Researcher: The target is the gp18 domain-containing protein of the cyanophage Pam3 baseplate plug, possibly just one domain of it. The site spans several strands and their neighbouring loops, and the binder is an 88-residue minibinder.

Target: MANTTERTVVRTFDFELSGYPDETFRVVLDSVTYELRFMWNERDDSWFMSLGDVGAQRPTITSKLTCYSDILAPYRYLDNVPDGNLYLWPLGDIRTRAGRFNIGPLKGIQMTYSSLIEDVEEIE

Starting binder: DLERIIDNRLDPVAEPYGFSEEEREEARRLLRAILEEMEEQGLEVDERTIPSALAAVLRLFPNNPATRYRVTIEGNVLIVTPIKEEEQ

Predicted structure:
Amino acid sequence: MANTTERTVVRTFDFELSGYPDETFRVVLDSVTYELRFMWNERDDSWFMSLGDVGAQRPTITSKLTCYSDILAPYRYLDNVPDGNLYLWPLGDIRTRAGRFNIGPLKGIQMTYSSLIEDVEEIE
Amino acid sequence: DLERIIDNRLDPVAEPYGFSEEEREEARRLLRAILEEMEEQGLEVDERTIPSALAAVLRLFPNNPATRYRVTIEGNVLIVTPIKEEEQ
């Protein structure tokens, strides 16, 4: 039988949201490059994030950013959605909400992407 | 106290969105196992690494084939590998 081991890999993103109301980043999730677009909604006092293929005219999903919940979970049934889990985590006060100026590794909220990697053999 | 940290970090995820008592206990056990292994290996257990550990727990949930885990951190990547128990 194959000696398979599933490992959980958690990557913390290293980009920071500047507070500009419309920013786009390219990220590699599971060896696929995506475009993430972050849009600040003044009326709702919230970030919305679109995820899509690089160069696509329409995103695959657009979702409101909230802490502690898997942002991708509601869209798992769609094609071209990464299989992993995307979270926002407050670093200090656990009650912190995602705000305009507090998302980033040097700020108050980290964003992580977690997925499974199946190995046929163990890494030495 | 590690138990207080675990409860504090798990509550915002578990309570509002419907973990059963059994699911909450399993998530607590997984998080404890991972954080204890990080401490044993001399890895930092702090406000920056605990979220990654919790993300790993939520990915392992609901399938948990192991009681021990190896944890490695390489830059901005945390990796959790289940350790298969010896037959003894």

How do they meet?

Modeller: Every structure and outcome here is a computed, presumably reasonable guess, and none is measured. The binder's second strand pairs with the target's along Thr8 to Thr12, while its first and third helices cover target Tyr68, Trp89 and Ile94.

Researcher: What happens when a trial mutates the binder's Arg9 to Gln, Pro51 to Lys and Leu78 to Arg?

Modeller: Predicted affinity decreases, and the pose changes. Binder position 9 loses its hydrogen bonds to the backbone of target Pro90 and Leu91, and Lys51 trades target Trp89 for Thr8. Arg78 leaves target Val10, pairing with Thr24 and Arg26 and forming a salt bridge with Glu23.

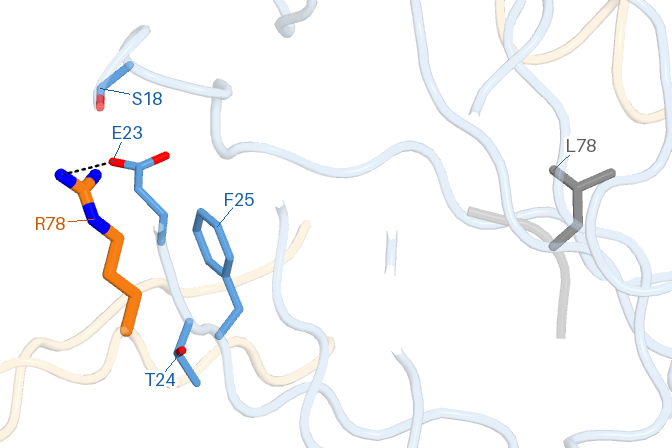
Leu78 to Arg near target Glu23, Thr24 and Phe25, with the old binder laid onto the new pose (old side chain gray, new orange, target blue). Only one of the repeated predictions is pictured each time, with dashes for its possible hydrogen bonds; the discussion ignores those that don't recur across predictions.

Researcher: From the starting design again, Arg59 to Leu, Arg70 to Ala and Val80 to Thr?

Modeller: That is far inferior by the score, also in a different pose. Leu59, in the third helix, gives up hydrogen bonds to target Asp83 and Asn85 and lies against Val10, Tyr87 and Trp89. The strand pairing slips, with binder Thr80 meeting target Val10 instead of Thr8. Binder position 70 makes no lasting contact either way.

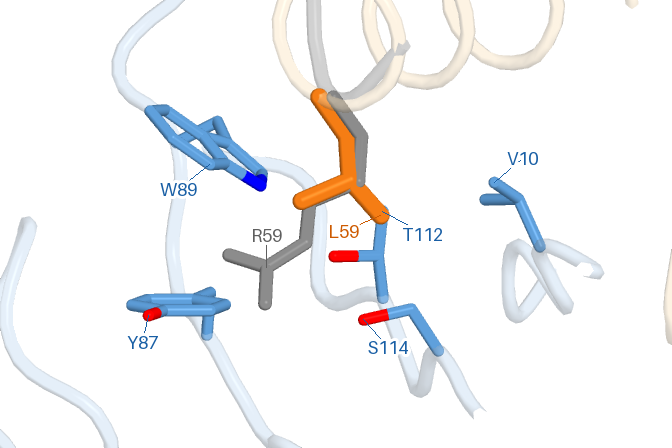
Arg59 to Leu near target Val10, Tyr87 and Trp89, with the old binder laid onto the new pose.

Researcher: Pro51 to Leu, Arg59 to Gly and Ile79 to Met?

Modeller: Predicted affinity is about unchanged. Binder Leu51 and Met79 keep their predecessors' contacts, while Gly59 only grazes the target. The arginine's hydrogen bonds may be dispensable, or offset by new ones from binder Glu47 and Arg48.

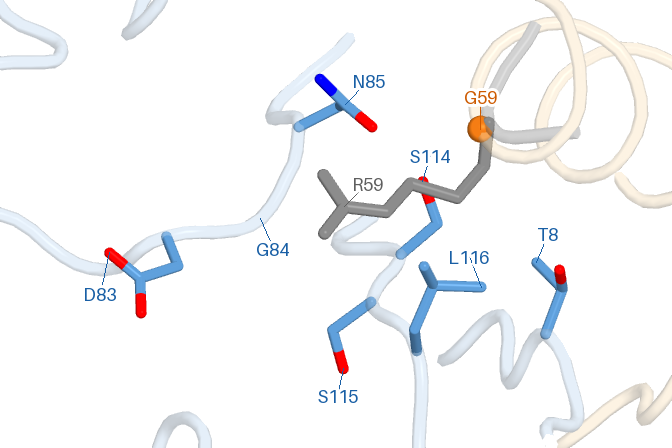
Arg59 to Gly near target Asp83, Asn85 and Leu116.

Researcher: Glu47 to Val, Arg48 to Ile and Arg59 to Met?

Modeller: The calculation rates it about even. Binder Val47 loosens from target Leu91, and Ile48 loses the hydrogen bond to Pro105's backbone. Met59 replaces polar bonds with broad packing that includes target Ser114 to Leu116, perhaps compensating.

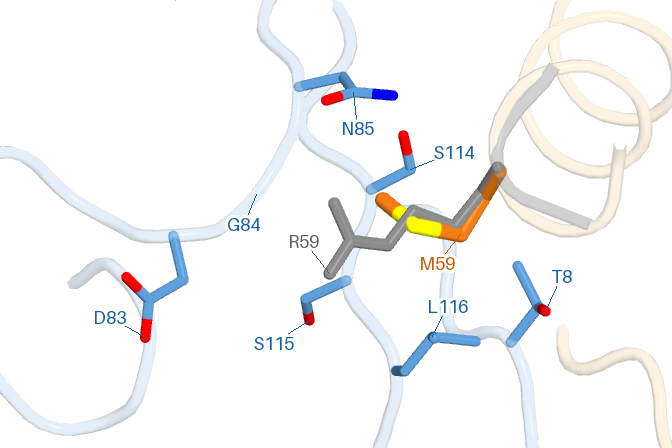
Arg59 to Met near target Asn85, Ser114 and Leu116.

Researcher: Tyr17 to Asn, Val77 to Thr and Ile79 to Thr?

Modeller: This outperforms the start in silico and becomes the current lead, with all three mutations carried forward. In the first helix, Asn17 hydrogen-bonds to the backbone of target Tyr68, where tyrosine had no stable contact. The binder's threonines pack less, though Thr79 still meets target Arg7. The new bond may help, as may threonine's suitability for exposed strands, but neither is isolated.

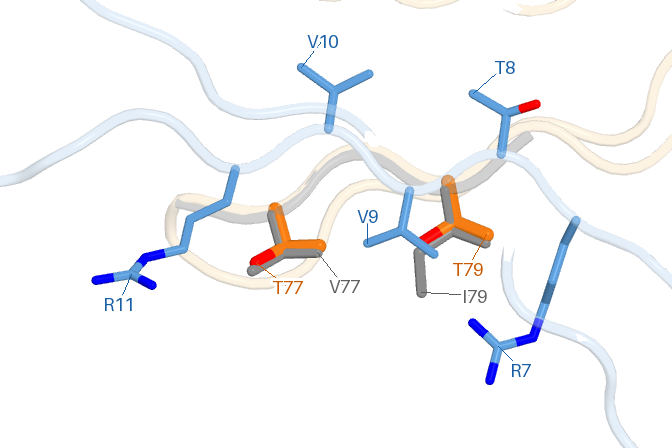
Ile79 to Thr and Val77 to Thr beside target Arg7, Val9 and Arg11.

Researcher: On that lead, Ser52 to Arg, Arg59 to Glu and Phe61 to Leu?

Modeller: It is level by the score. Binder Arg52 swaps packing against target Val10 for a hydrogen bond to Thr12. Glu59 keeps the bond to target Asn85 and removes a like-charge approach to target Arg76, with no evident net gain. Binder position 61 stays out of steady contact.

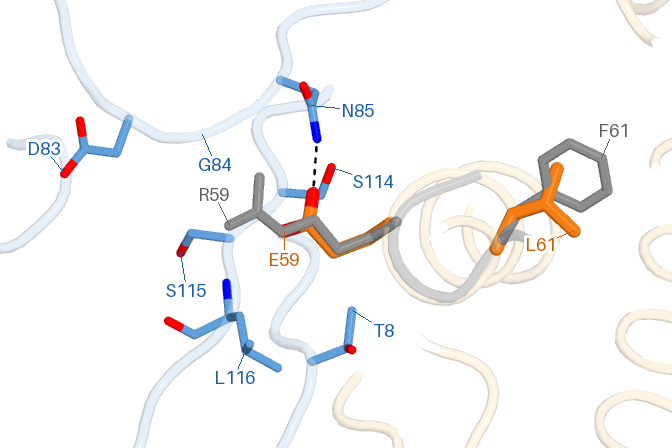
Arg59 to Glu and Phe61 to Leu, with target Thr8, Asn85 and Leu116.

Researcher: Leu54 to Ala, Leu60 to Tyr and Leu78 to Tyr?

Modeller: It is expected to be a much weaker binder. Binder Ala54 still touches target Trp89, Tyr78 keeps its backbone pairing, and Tyr60 adds a hydrogen bond to target Thr8. The first helix loses packing on target Ile94, though, and replacing three leucines may disturb the binder's core.

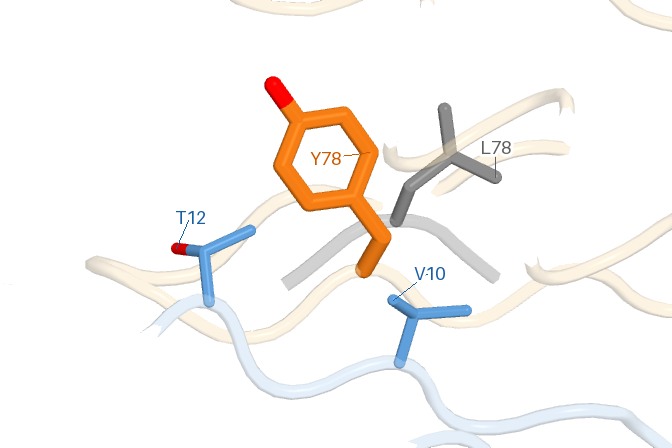
Leu78 to Tyr beside target Val10 and Thr12.

Researcher: Glu47 to Met, Ala55 to Phe and Leu78 to Met?

Modeller: The calculation strongly disfavors it. Both methionines retain the old contacts. Binder Phe55 leaves target Val10 and lies against Tyr87, Trp89 and Thr112, while binder Leu58 loses Trp89. The bulky ring may prevent the helix from seating closely.

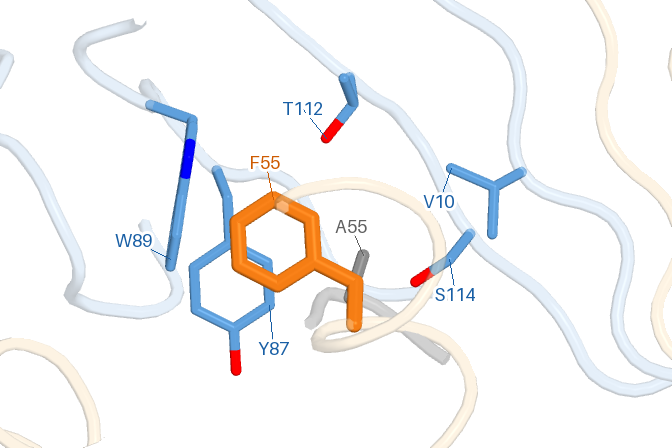
Ala55 to Phe among target Val10, Tyr87, Trp89 and Thr112.

Researcher: Arg9 to Tyr, Asn76 to Ile and Leu78 to Ala?

Modeller: This underperforms the current lead in silico. Binder Tyr9 still touches target Ile94 but lacks arginine's bonds to the loop backbone. Ile76 and Ala78 keep their strand pairing, though Ile76 cannot make asparagine's extra hydrogen bond to target Thr12. Either polar loss could contribute.

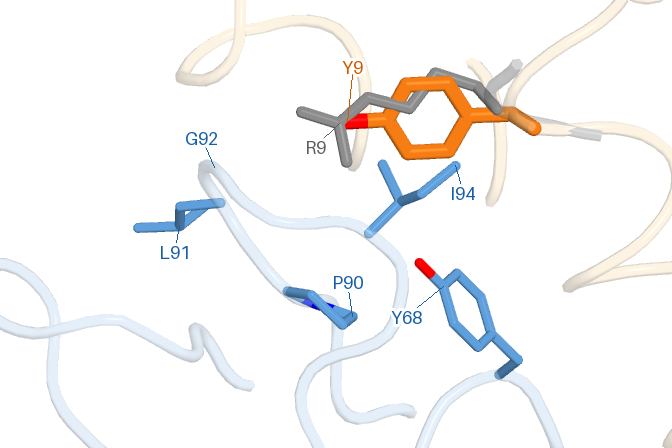
Arg9 to Tyr near target Pro90, Leu91 and Ile94.

Researcher: Pro12 to Phe, Leu54 to Ser and Leu78 to Val?

Modeller: Predicted affinity decreases. Binder Phe12 keeps target Tyr68 and Ile94 and adds Arg95, but binder Arg9 loses its loop hydrogen bonds, possibly displaced by the ring. Ser54 still meets target Trp89, offering it less nonpolar surface, and Val78 stays paired.

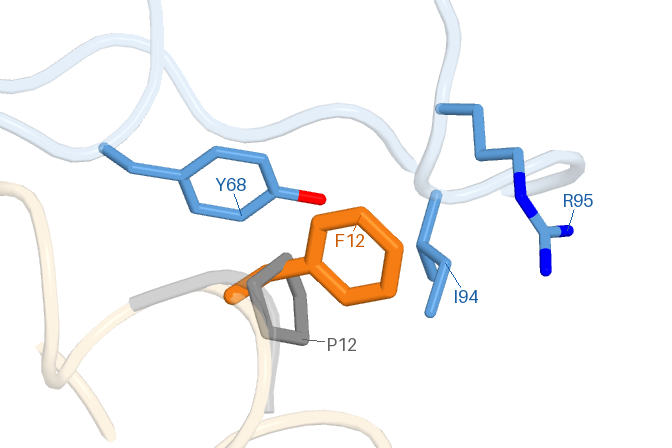
Pro12 to Phe near target Tyr68, Ile94 and Arg95.

Researcher: Pro16 to Gly, Ala56 to His and Leu78 to Trp?

Modeller: It is far inferior by the score. Binder His56 gains a hydrogen bond to target Thr8 and packs along that strand, Trp78 stays paired, and Gly16, like the proline, hardly reaches the target. Binder Ser52 loses target Val10, so crowding by the larger side chains is plausible.

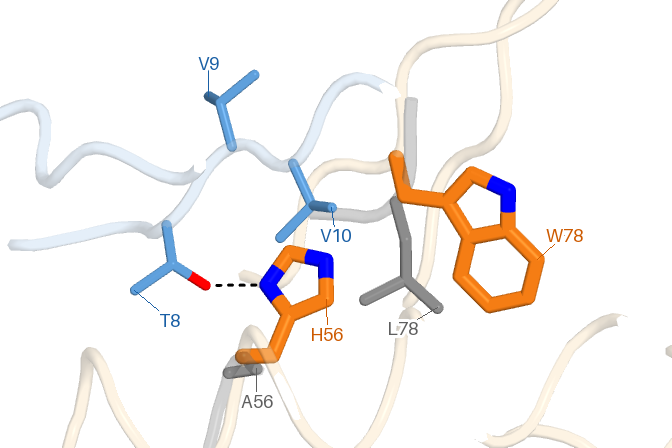
Ala56 to His and Leu78 to Trp along target Thr8, Val9 and Val10.

Researcher: Pro12 to Thr, Arg59 to Trp and Thr81 to Gln?

Modeller: A weaker binder is expected. Binder Thr12 keeps proline's contacts, Gln81 adds target Thr5, and Trp59 exchanges hydrogen bonds for wider packing. As in the other trial changing binder Pro12, Arg9 loses target Leu91 and Ile94, suggesting the proline helps position it.

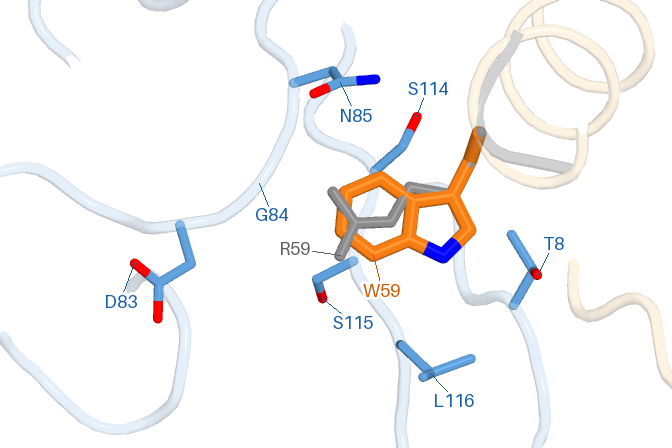
Arg59 to Trp near target Thr8, Asn85 and Leu116.

Researcher: Ser52 to Phe, Arg59 to Gln and Thr79 back to Ile?

Modeller: The calculation disfavors it. Binder Phe52 extends from target Val10 to Thr12, Gln59 hydrogen-bonds to Asn85, Ser114 and Ser115, and Ile79 regains target Val9. These richer contacts do not explain the decline.

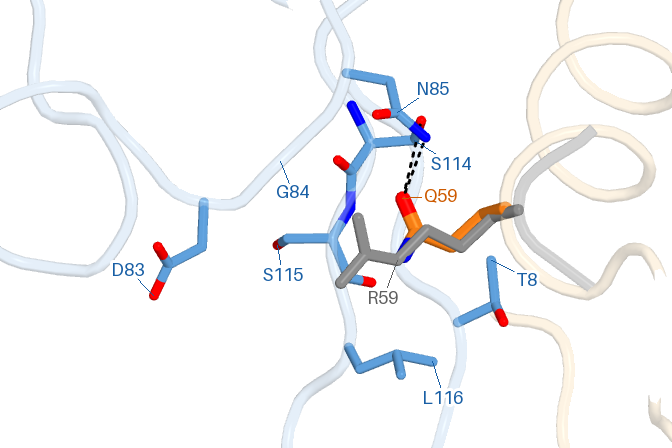
Arg59 to Gln near target Asn85, Ser114 and Ser115.

Researcher: Arg9 to Trp, Pro16 to Val and Arg48 to Asn?

Modeller: It roughly matches the current lead in silico. Binder Trp9 loses the loop hydrogen bonds but covers target Leu91 and Ile94, so a large ring may substitute for them. Val16 now rests on target Tyr68, while Asn48 loses the bond to Pro105.

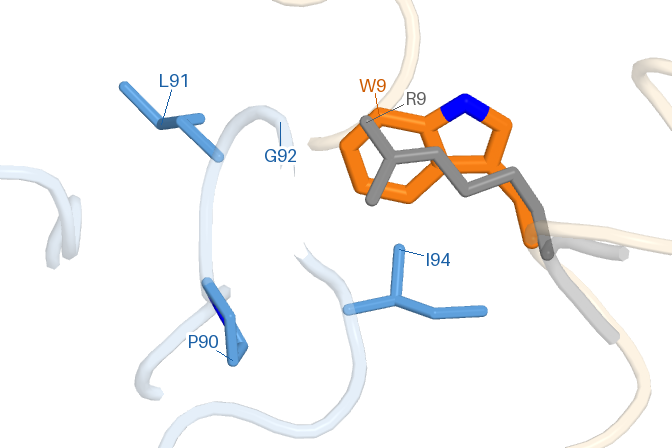
Arg9 to Trp beside target Pro90, Leu91 and Ile94.

Researcher: Asn8 to Asp, Arg9 to Ile and Arg48 to Val?

Modeller: Predicted affinity decreases. Binder Asp8 only brushes target Ile94, as before, and Val48 trades the Pro105 bond for one from its own backbone to target Gln110. Ile9 makes no stable contact, which may be the main cost.

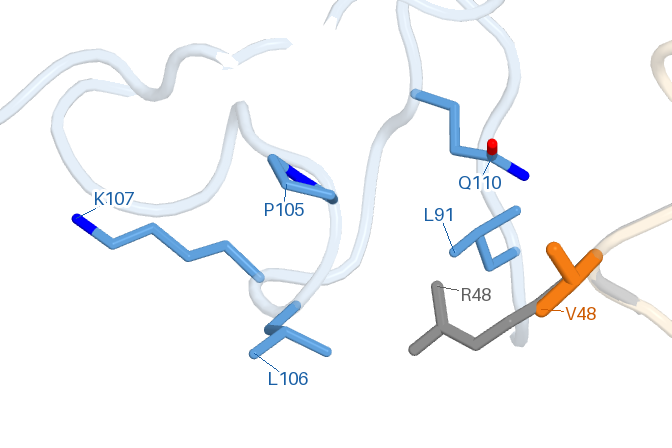
Arg48 to Val near target Leu91, Pro105 and Gln110.

Researcher: Asn8 to His, Ala55 to Pro and Asn76 to Glu?

Modeller: It underperforms by a wide margin in silico. Binder His8 packs against target Ile94 as Arg9 loses it, and Glu76 drops the extra bond to target Thr12. Pro55 keeps target Val10 and Trp89 and adds Tyr87, but proline lacks a backbone NH and may distort the helix.

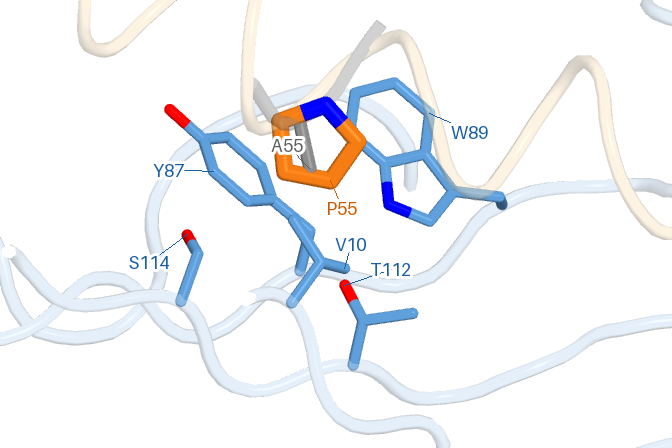
Ala55 to Pro among target Val10, Tyr87 and Trp89.

Researcher: Pro16 to Arg, Glu47 to Asn and Pro51 to Ala?

Modeller: This is superior by the score and becomes the current lead. Binder Arg16 reaches the loop that proline only grazed, hydrogen-bonding to target Thr66 and the Cys67 backbone and packing against Tyr68 and Ser69. Asn47 adds a bond to the backbone of target Leu91, and Ala51 keeps Trp89. The added polar bonds probably help, as may removing helical prolines, but the credit cannot be divided.

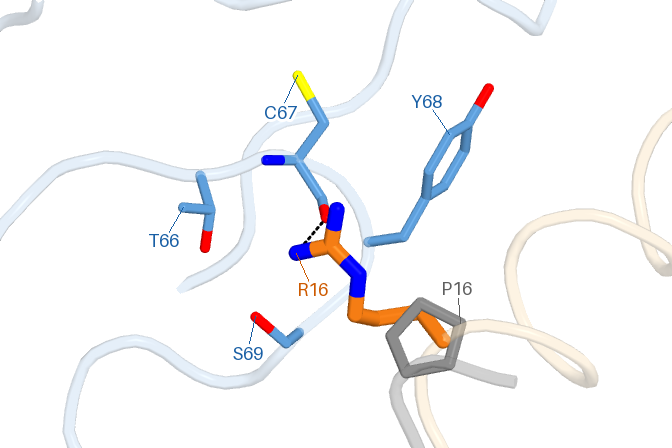
Pro16 to Arg beside target Thr66, Cys67, Tyr68 and Ser69.

Researcher: Which design is best overall?

Modeller: That last one, which is expected to bind more strongly than the start and has a confidently predicted interface. It carries Arg16, Asn17, Asn47, Ala51, Thr77 and Thr79.

Final binder: DLERIIDNRLDPVAERNGFSEEEREEARRLLRAILEEMEEQGLEVDNRTIASALAAVLRLFPNNPATRYRVTIEGNTLTVTPIKEEEQ

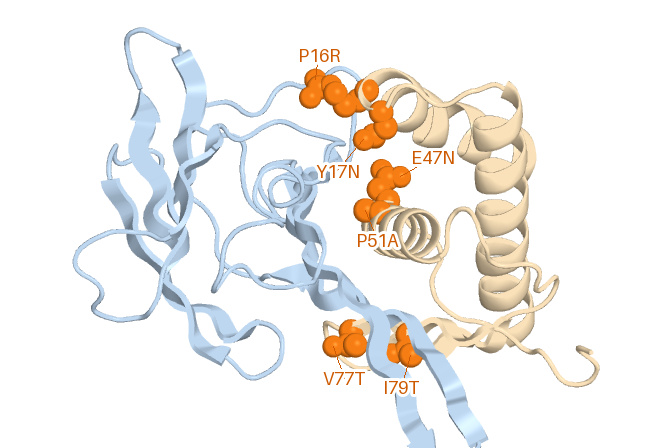
The final complex, target pale blue and binder pale orange, with side chains that differ from the start as orange spheres.

Researcher: So what does this target want from a binder?

Modeller: The predictions favor backbone pairing from binder positions 76, 78 and 80 to target Thr12, Val10 and Thr8. Around target Trp89 they favor small Ala51 and Ala55 alongside hydrophobic Leu54 and Leu58, with Pro12 and Val13 against target Tyr68. The target's loops suit hydrogen-bond donors that reach their backbone: binder Arg9, Arg16, Asn17 and Asn47. Tryptophan appears tolerable at binder position 9, and positions 48 and 59 accept several chemistries, though not in every combination.

They argue against bulk at binder positions 55 and 56, proline at 55, shrinking Leu54, and replacing Pro12 or Leu78. Every trial changing Leu78 is disfavored, even with its pairing intact, hinting at a role in the binder's fold. Because mutations always come in groups, each of these preferences remains an inference.